# Fitting a helical minibinder to a PadR-like regulator

The surface that this minibinder covers belongs to a PadR-like transcriptional regulator from Methanobacterium. It is built mostly from helices, which present aromatic and aliphatic side chains alongside several lysines.

Target sequence: MEEKGSNPLEDSKSTNHDPNKLENELDCNSELSKLKKYDIKLLKSMKGFGKTLILWIISKERIHGYEIMSKINKVNPAEQEQLQGKPGKIYPILHDLEKAGLIEGTWESHGKRKVKYYEITEEGVQTLERIKKVFKCHRTALLEEFWRDIFDKND

Starting binder, 76 residues: QEEYRERLRKAKTPEEFADAAWDMEYELFIEFLEALLEAKENGGDEEEVEREYQRKLRALNEELRRLYREFRRRNQ

Backbone model:
Amino acid sequence: MEEKGSNPLEDSKSTNHDPNKLENELDCNSELSKLKKYDIKLLKSMKGFGKTLILWIISKERIHGYEIMSKINKVNPAEQEQLQGKPGKIYPILHDLEKAGLIEGTWESHGKRKVKYYEITEEGVQTLERIKKVFKCHRTALLEEFWRDIFDKND
Amino acid sequence: QEEYRERLRKAKTPEEFADAAWDMEYELFIEFLEALLEAKENGGDEEEVEREYQRKLRALNEELRRLYREFRRRNQ
């Protein structure tokens, strides 16, 4: 058997970051120590690929609902307008995230129409940052490679 | 757990496969966070909790890759 302990650690040496690796370890534990039972309840409510993707999209920019649908539809371009009108698509997810206080919706004029504009809240940012850091710290590189294979569509 | 595997076996599109696979990993991650928080609060063995999680992640990866190969073959 190869020296297992040396392979994963050495491959992820984070180039140039020996002192920062210790700080990164402390950052992961620091984020975990901030975690509360309420945060775990919120994380459970984020179950489902669509919820996580949508919150991540909104965390990157303040965005209109139809733009969110457009970004999601890059994977399934069949019907963008279908997503806007279907309750089982993104709007129930947006509603749940808004009820949980992770995003906030406001109406803006966009040309002749009013569109609902979403942005992540302070609690949403804190929750997403904790999720991202803890998940990144405690995930294997093999699963990251698996997910890359799925999204590359090299069939 | 068996529910997710059934969803993976019945998946017809890459999106359906990814959705079920994500749910499996996410549930395992939540279980890890709960166990780790409990260990921190009660002075438990945090390293053992993490070792168990990593063992489960490796097993999940092996299973997901096998099921994904089967998925691709049946949806060529």

Nothing here rests on measurement: structures and binding effects alike are predicted.

The binder's second helix supplies most of the starting interface. Its Trp22 lies among target Phe49, Phe135 and Trp147, while its Glu27 and Glu34 pair with target Lys47 and Lys44, respectively. The third helix covers the target from His138 to Ile150. Each variant is made from, and compared with, the current lead, the best design up to that point.

## Ile30Thr + Asn61Glu

The predicted grip of the Ile30Thr + Asn61Glu variant neither tightens nor loosens appreciably. Binder Ile30 touches target Leu43 and Lys44, whereas the smaller, more polar threonine keeps only Lys44. On the binder's third helix, residue 61 trades target Leu142 and Leu143 for Thr140. The effects may be small or may cancel, and neither mutation is kept.

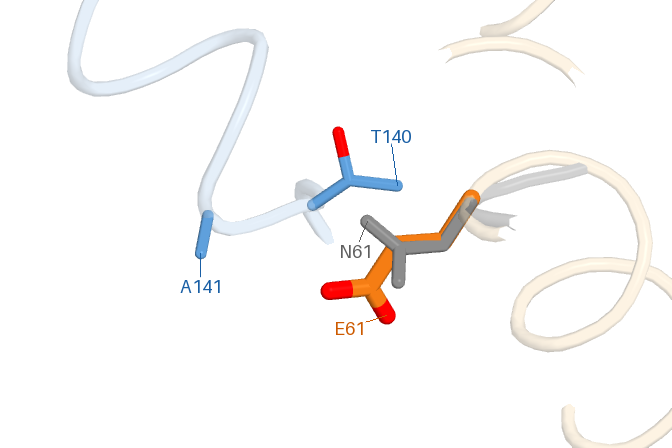
Asn61Glu near target Thr140 and Ala141, with the old binder laid onto the new pose, the old side chain gray, the new one orange and target residues blue. Only one of the repeated predictions is pictured each time, with dashes for its possible hydrogen bonds; the text counts only contacts that most of the models share.

## Asp23Ile + Glu34Asp

The modelled interaction of the Asp23Ile + Glu34Asp variant loses much strength against the current lead. Before mutation, binder Asp23 rests on target Lys47, and binder Glu34 touches target Ile40 and pairs with Lys44. Afterwards the binder cannot be placed reliably. Removing one carboxylate and shortening the reach of another may spoil the match to these lysines. Both mutations are dropped.

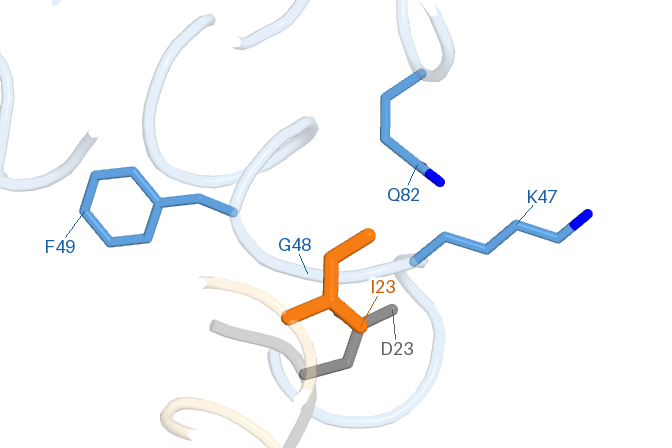
Asp23Ile with target Lys47, Gly48, Phe49 and Gln82.

## Glu15Lys + Trp22Tyr

With Glu15Lys + Trp22Tyr, interaction with the target is expected to be favoured. Binder Tyr22 keeps the tryptophan's contacts with target Gly48, Phe49, Phe135 and Trp147, and hydrogen-bonds to Thr52 where the tryptophan only leaned on it. Residue 15, earlier in the same helix, has no steady contact in either form. Elsewhere, binder Lys40 gains a hydrogen bond to the backbone of target Ser33. The pair enters the current lead, although this variant cannot divide the credit.

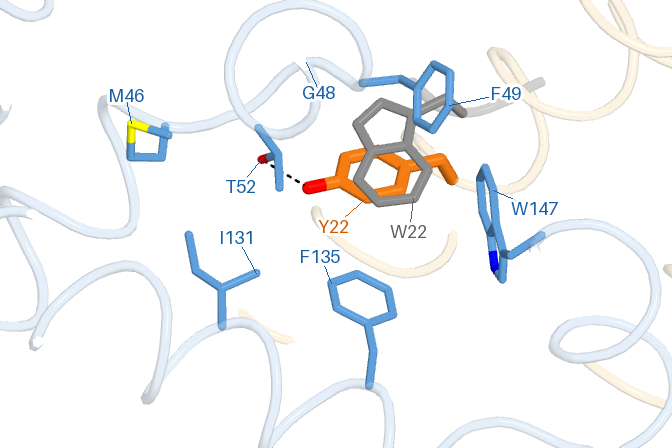
Trp22Tyr among target Phe49, Thr52, Phe135 and Trp147.

## Glu25Val + Leu33Tyr

When Glu25Val + Leu33Tyr is present, the binder's computed hold loosens greatly. In the current lead's second helix, Glu25 lies against target Phe135, and Leu33 nestles among target Leu32, Leu35 and Ile40. The variant has no dependable binding arrangement. Tyrosine may be too bulky for that aliphatic patch, and valine is a poorer helix former than glutamate. The pair is discarded.

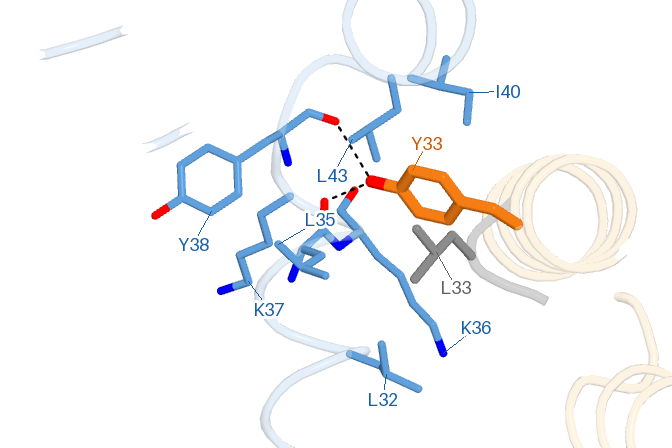
Leu33Tyr near target Leu32, Leu35, Ile40 and Leu43.

## Tyr22Trp

Applied to this binder, the reversion Tyr22Trp is predicted to be about neutral for binding. Tryptophan gives up the hydrogen bond to target Thr52 but still touches it, retains the aromatic neighbours and reaches Ile131. Either ring seems to suit this site. By inference, the earlier gain owes more to Glu15Lys, though no direct contact explains it. The current lead keeps Tyr22.

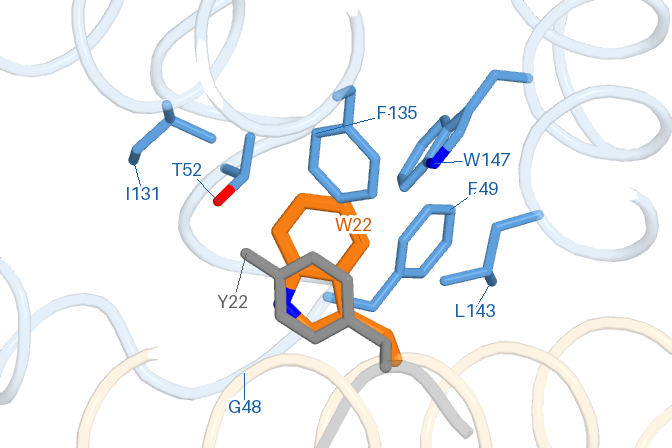
Tyr22Trp among target Phe49, Thr52, Ile131, Phe135 and Trp147.

## Glu50Phe

The modelled interface after Glu50Phe is more stable. Glu50, on the binder's third helix, touches only target Asn29, while phenylalanine also covers Leu32 and Ser33. A nonpolar ring probably shields that leucine from water better than a carboxylate can. Farther away, binder Asp23 gains a hydrogen bond to the backbone of target Phe49. As the only mutation, Glu50Phe earns the credit, and it joins the current lead.

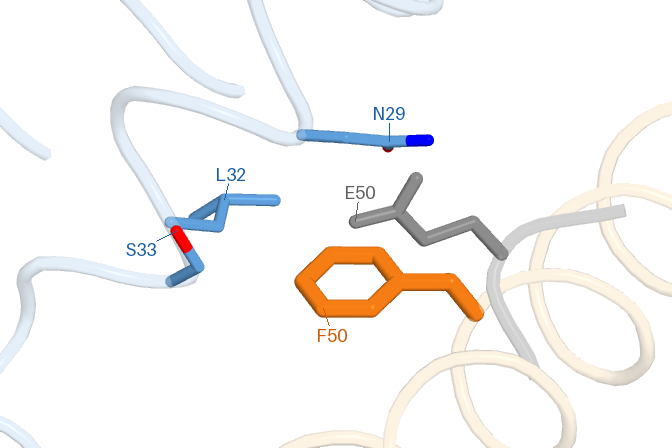
Glu50Phe beside target Asn29, Leu32 and Ser33.

## Leu33Tyr

The predicted grip of the Leu33Tyr variant loosens sharply. Binder Leu33 now sits against target Ile40, Leu43 and Lys44. Tyrosine keeps Ile40 and hydrogen-bonds to the backbone of target Leu35 and Lys36, but the binder shifts, and its Asp23 and Lys40 lose their bonds to the target backbone. The larger ring seems to gain local bonds at the expense of the overall fit, and leucine stays.

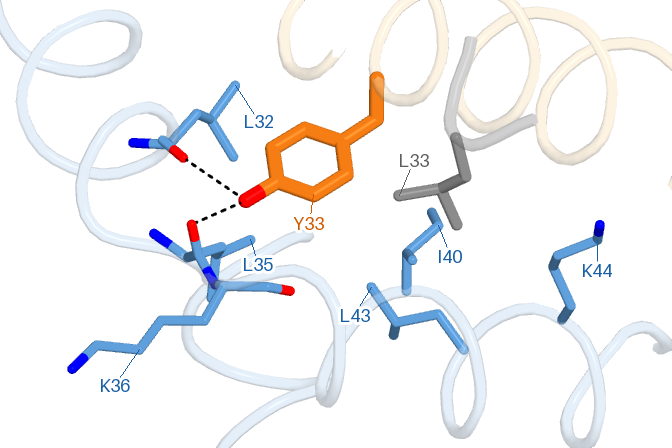
Leu33Tyr with target Leu35, Lys36, Ile40, Leu43 and Lys44.

## Glu27Asp + Tyr53Asn

The computed interaction of the Glu27Asp + Tyr53Asn variant is far weaker than that of the current lead. Binder Asp27 preserves the salt bridge to target Lys47. On the third helix, however, Tyr53 had hydrogen-bonded to target His138, and the short asparagine finds no lasting partner. The binder also moves. Loss of the tyrosine is the likelier cause, though it is not isolated, and neither mutation is kept.

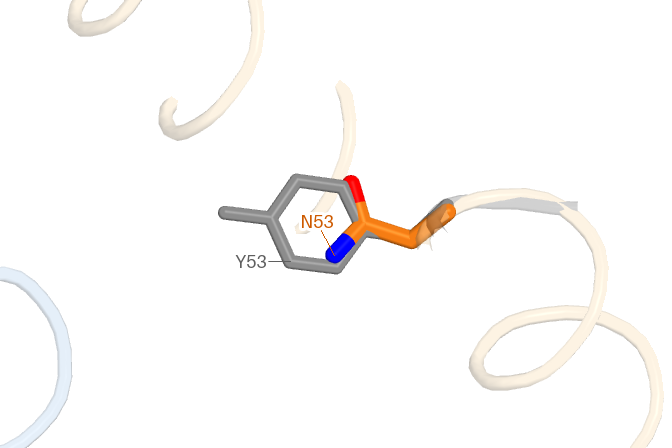
Tyr53Asn with the old binder laid onto the new pose and no target residue near enough to draw.

## Glu25Lys + Arg58Tyr

With Glu25Lys + Arg58Tyr, binding is expected to be strongly disfavoured. Binder Glu25 hydrogen-bonds to target His138 and touches Phe135 and Leu143, whereas lysine keeps only Leu143 in a displaced complex. Binder residue 58, on the third helix, makes no regular contact before or after. Suspicion therefore falls on the charge reversal, and the current lead stands.

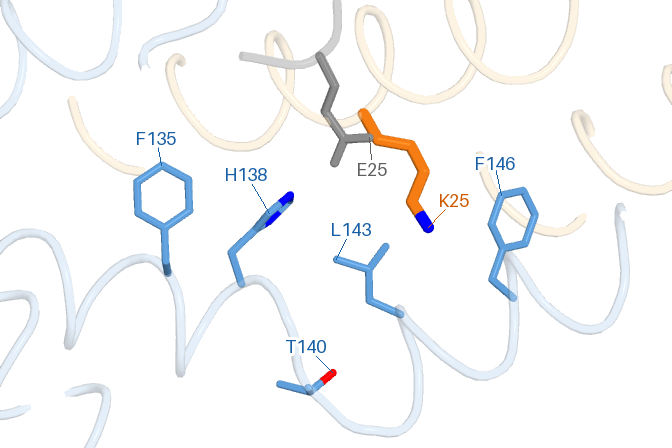
Glu25Lys near target Phe135, His138 and Leu143.

## Leu36Phe + Glu41Trp

Once Leu36Phe + Glu41Trp is introduced, the binder's predicted hold slackens greatly. Late in the second helix, binder Leu36 only grazes target Leu32 and Ile40, while binder Glu41 forms a salt bridge with target Lys37. The variant yields no trustworthy complex. Added bulk and the lost charge pair are both possible causes, and both mutations are set aside.

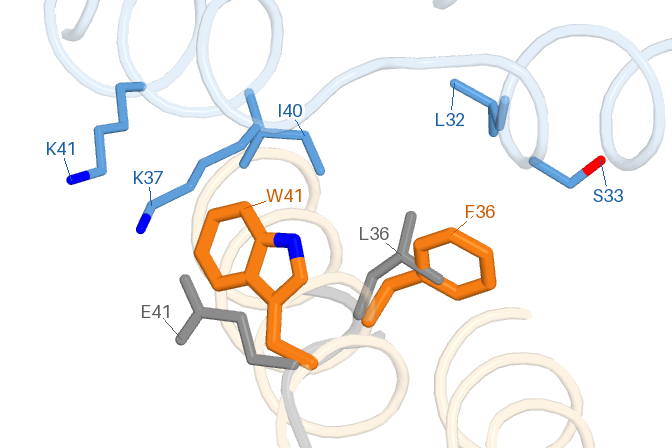
Leu36Phe + Glu41Trp laid onto the earlier design's pose, near target Leu32, Lys37 and Ile40.

## Leu33Val + Gln54Tyr

Leu33Val + Gln54Tyr is predicted to be highly detrimental to binding. Binder Val33 touches target Leu35 and Ile40 but lacks leucine's contacts with Leu43 and Lys44. On the third helix, Gln54 brushes target Glu25 and Asn29, and its replacement engages nothing steadily. The binder settles in a different position. Valine may be too short for the site, although the second mutation could contribute. Neither is retained.

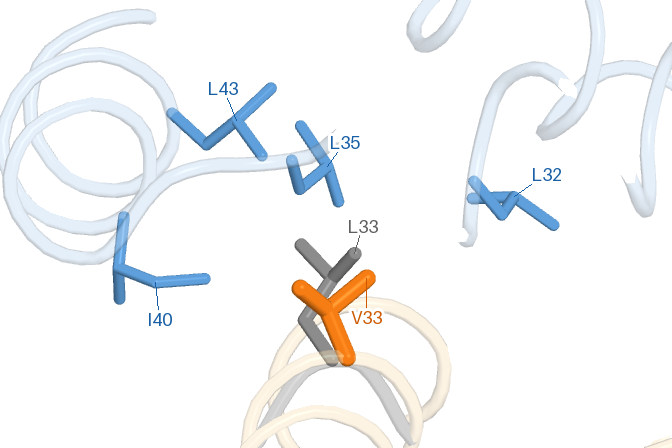
Leu33Val with target Leu32, Leu35, Ile40 and Leu43, the old binder laid onto the new pose.

## Ala21Asn + Glu25Gln

The modelled interface after Ala21Asn + Glu25Gln is much less stable. Binder Ala21 scarcely reaches target Leu143, while asparagine meets Phe146. One helical turn along, Gln25 exchanges glutamate's contacts with target Phe135, His138 and Leu143 for Leu142, and the binder shifts. Since glutamine is nearly the size of glutamate, the charge may matter, but a polar asparagine among nonpolar residues could also be costly. The pair is dropped.

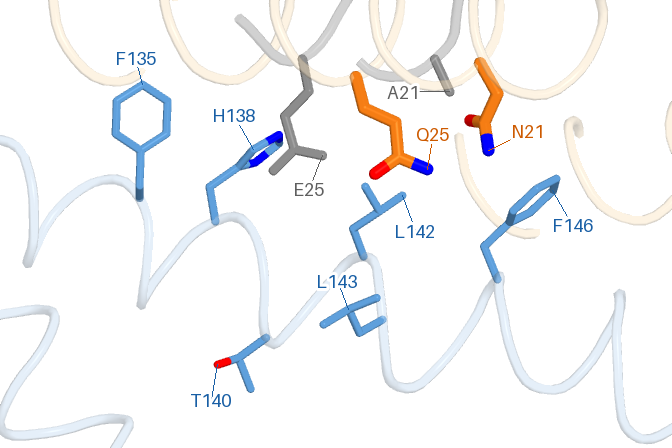
Ala21Asn + Glu25Gln near target Phe135, His138, Leu142, Leu143 and Phe146.

## Glu27Asp + Glu34Pro

The computed grip of the Glu27Asp + Glu34Pro variant loosens drastically. Binder Glu27 and Glu34 pair with target Lys47 and Lys44 in the current lead, but the variant's placement is too uncertain to assign contacts. Proline removes a charge and lacks the backbone amide hydrogen that a helix relies on, making it the more probable cause. The current lead is unchanged.

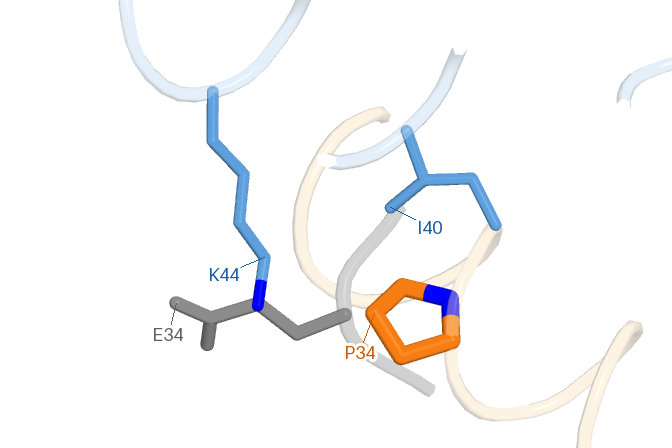
Glu34Pro beside target Ile40 and Lys44.

## Leu33Met + Glu34His

With Leu33Met + Glu34His in place, the binder's hold is expected to loosen severely. The original neighbours both touch target Lys44, with the leucine also covering Ile40 and Leu43 and the glutamate supplying a salt bridge. No reliable arrangement emerges for the variant. Flexible methionine may fit less snugly, and a mostly neutral histidine would be a poor substitute for the acid. Neither is carried forward.

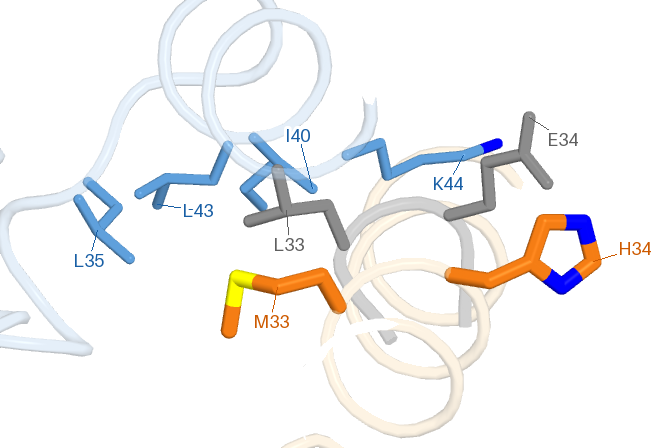
Leu33Met + Glu34His with target Leu35, Ile40, Leu43 and Lys44.

## Asp19Glu + Glu27Asp

Applied to the current lead, Asp19Glu + Glu27Asp is predicted to be beneficial for binding. Both second-helix mutations preserve charge while changing length by one methylene group. Binder residue 19 still rests on target Phe49, and residue 27 still pairs with target Lys47, so the contacts do not explain the gain. Both mutations are adopted. The result also suggests that the earlier variants containing Glu27Asp suffered from its partners, Tyr53Asn and Glu34Pro.

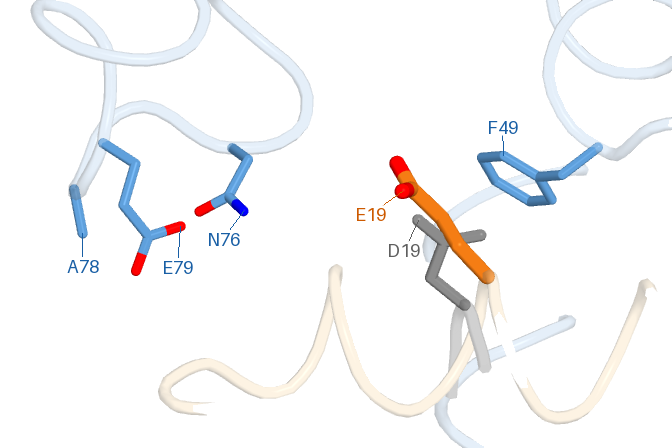
Asp19Glu near target Phe49, Asn76, Ala78 and Glu79.

## Ile30Asp

The predicted interface after Ile30Asp is far less stable. Binder Ile30 lies against target Lys44 and Lys47, presumably along their hydrocarbon stems. Aspartate forms a salt bridge with Lys44, but the binder moves, and its Tyr22 loses target Phe49 and the hydrogen bond to Thr52. Threonine was tolerated here in an earlier pair, so the trouble may be burying a charge or losing the β-branched shape. Isoleucine stays.

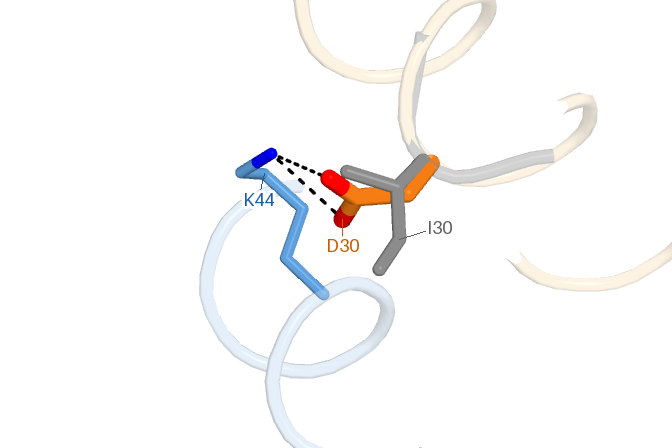
Ile30Asp beside target Lys44, the old binder laid onto the new pose.

## Ala21Tyr + Tyr26Ser

The modelled interaction of the Ala21Tyr + Tyr26Ser variant loses a great deal of strength. Binder Tyr26, in the middle of the second helix, spans target Leu43, Met46, Lys47, Ile131 and Phe135 and hydrogen-bonds to the Leu43 backbone. Serine only skims target Lys47 and Gly48, probably leaving a gap. Binder Tyr21 reaches target Leu143, where alanine had no steady contact, but the pair is rejected.

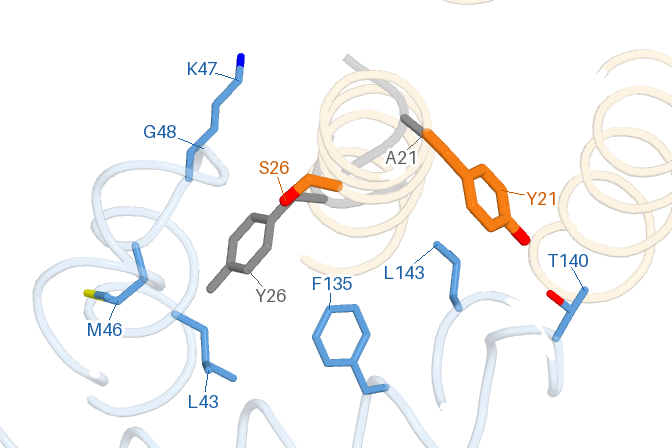
Ala21Tyr + Tyr26Ser with target Leu43, Met46, Lys47, Phe135 and Leu143.

## Gln54Glu + Asn61Lys

With Gln54Glu + Asn61Lys, interaction with the target is predicted to be heavily disfavoured. Binder Gln54 hydrogen-bonds to target His138 in the current lead, whereas glutamate loses that bond and sits near the like charge of target Glu25. Binder Asn61 rests on target Thr140, which lysine hardly touches. Repulsion and lost contact may both weaken the third helix's attachment, and neither mutation is kept.

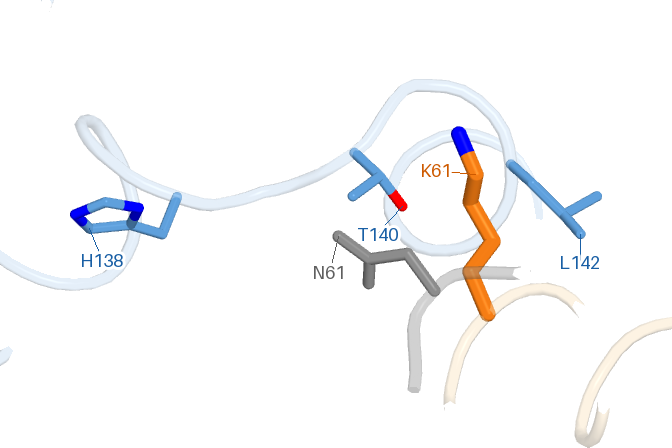
Asn61Lys near target His138, Thr140 and Leu142.

## Glu15Lys + Asp19Glu + Trp22Tyr + Glu27Asp + Glu50Phe

The best design carries these five mutations. It is predicted to bind far better than the starting binder, and its interface is modelled with confidence.

Final binder: QEEYRERLRKAKTPKEFAEAAYDMEYDLFIEFLEALLEAKENGGDEEEVFREYQRKLRALNEELRRLYREFRRRNQ

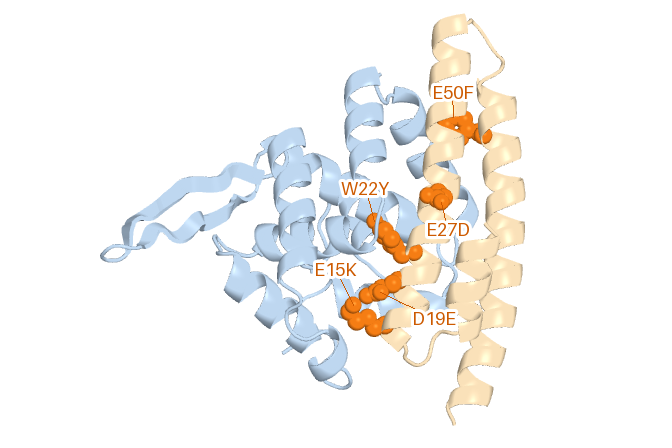
The whole final complex, with the target pale blue, the binder pale orange and the side chains that differ from the start as orange spheres.

## What this target wants from a binder

The predictions favour an aromatic and aliphatic core along the binder's second helix. Position 22 takes tyrosine or tryptophan among target Phe49, Phe135 and Trp147, and binder Tyr26 spans the space between target Leu43 and Phe135. Binder Ile30 covers the target's Lys44 and Lys47, and binder Leu33 fits against target Ile40 and Leu43. On the third helix, phenylalanine at position 50, over target Leu32, provides the one gain shown by a single mutation.

Around this core, the favoured design places acids at binder positions 27, 34 and 41, opposite target Lys47, Lys44 and Lys37. It has glutamates at 19 and 25, and keeps Tyr53 and Gln54 beside target His138. Binder Lys15, which touches target Asn76 in the final model, also appears useful. These preferences rest mainly on paired mutations and are less certain.

The predictions argue most directly against tyrosine at binder position 33 and aspartate at 30. More tentatively, they warn against shrinking Tyr26 or Tyr53, replacing Glu25 or Glu34, adding bulk at 36 and 41, and placing an acid at 54. On this surface, a new hydrogen bond or salt bridge is not expected to compensate for displacing the rest of the binder.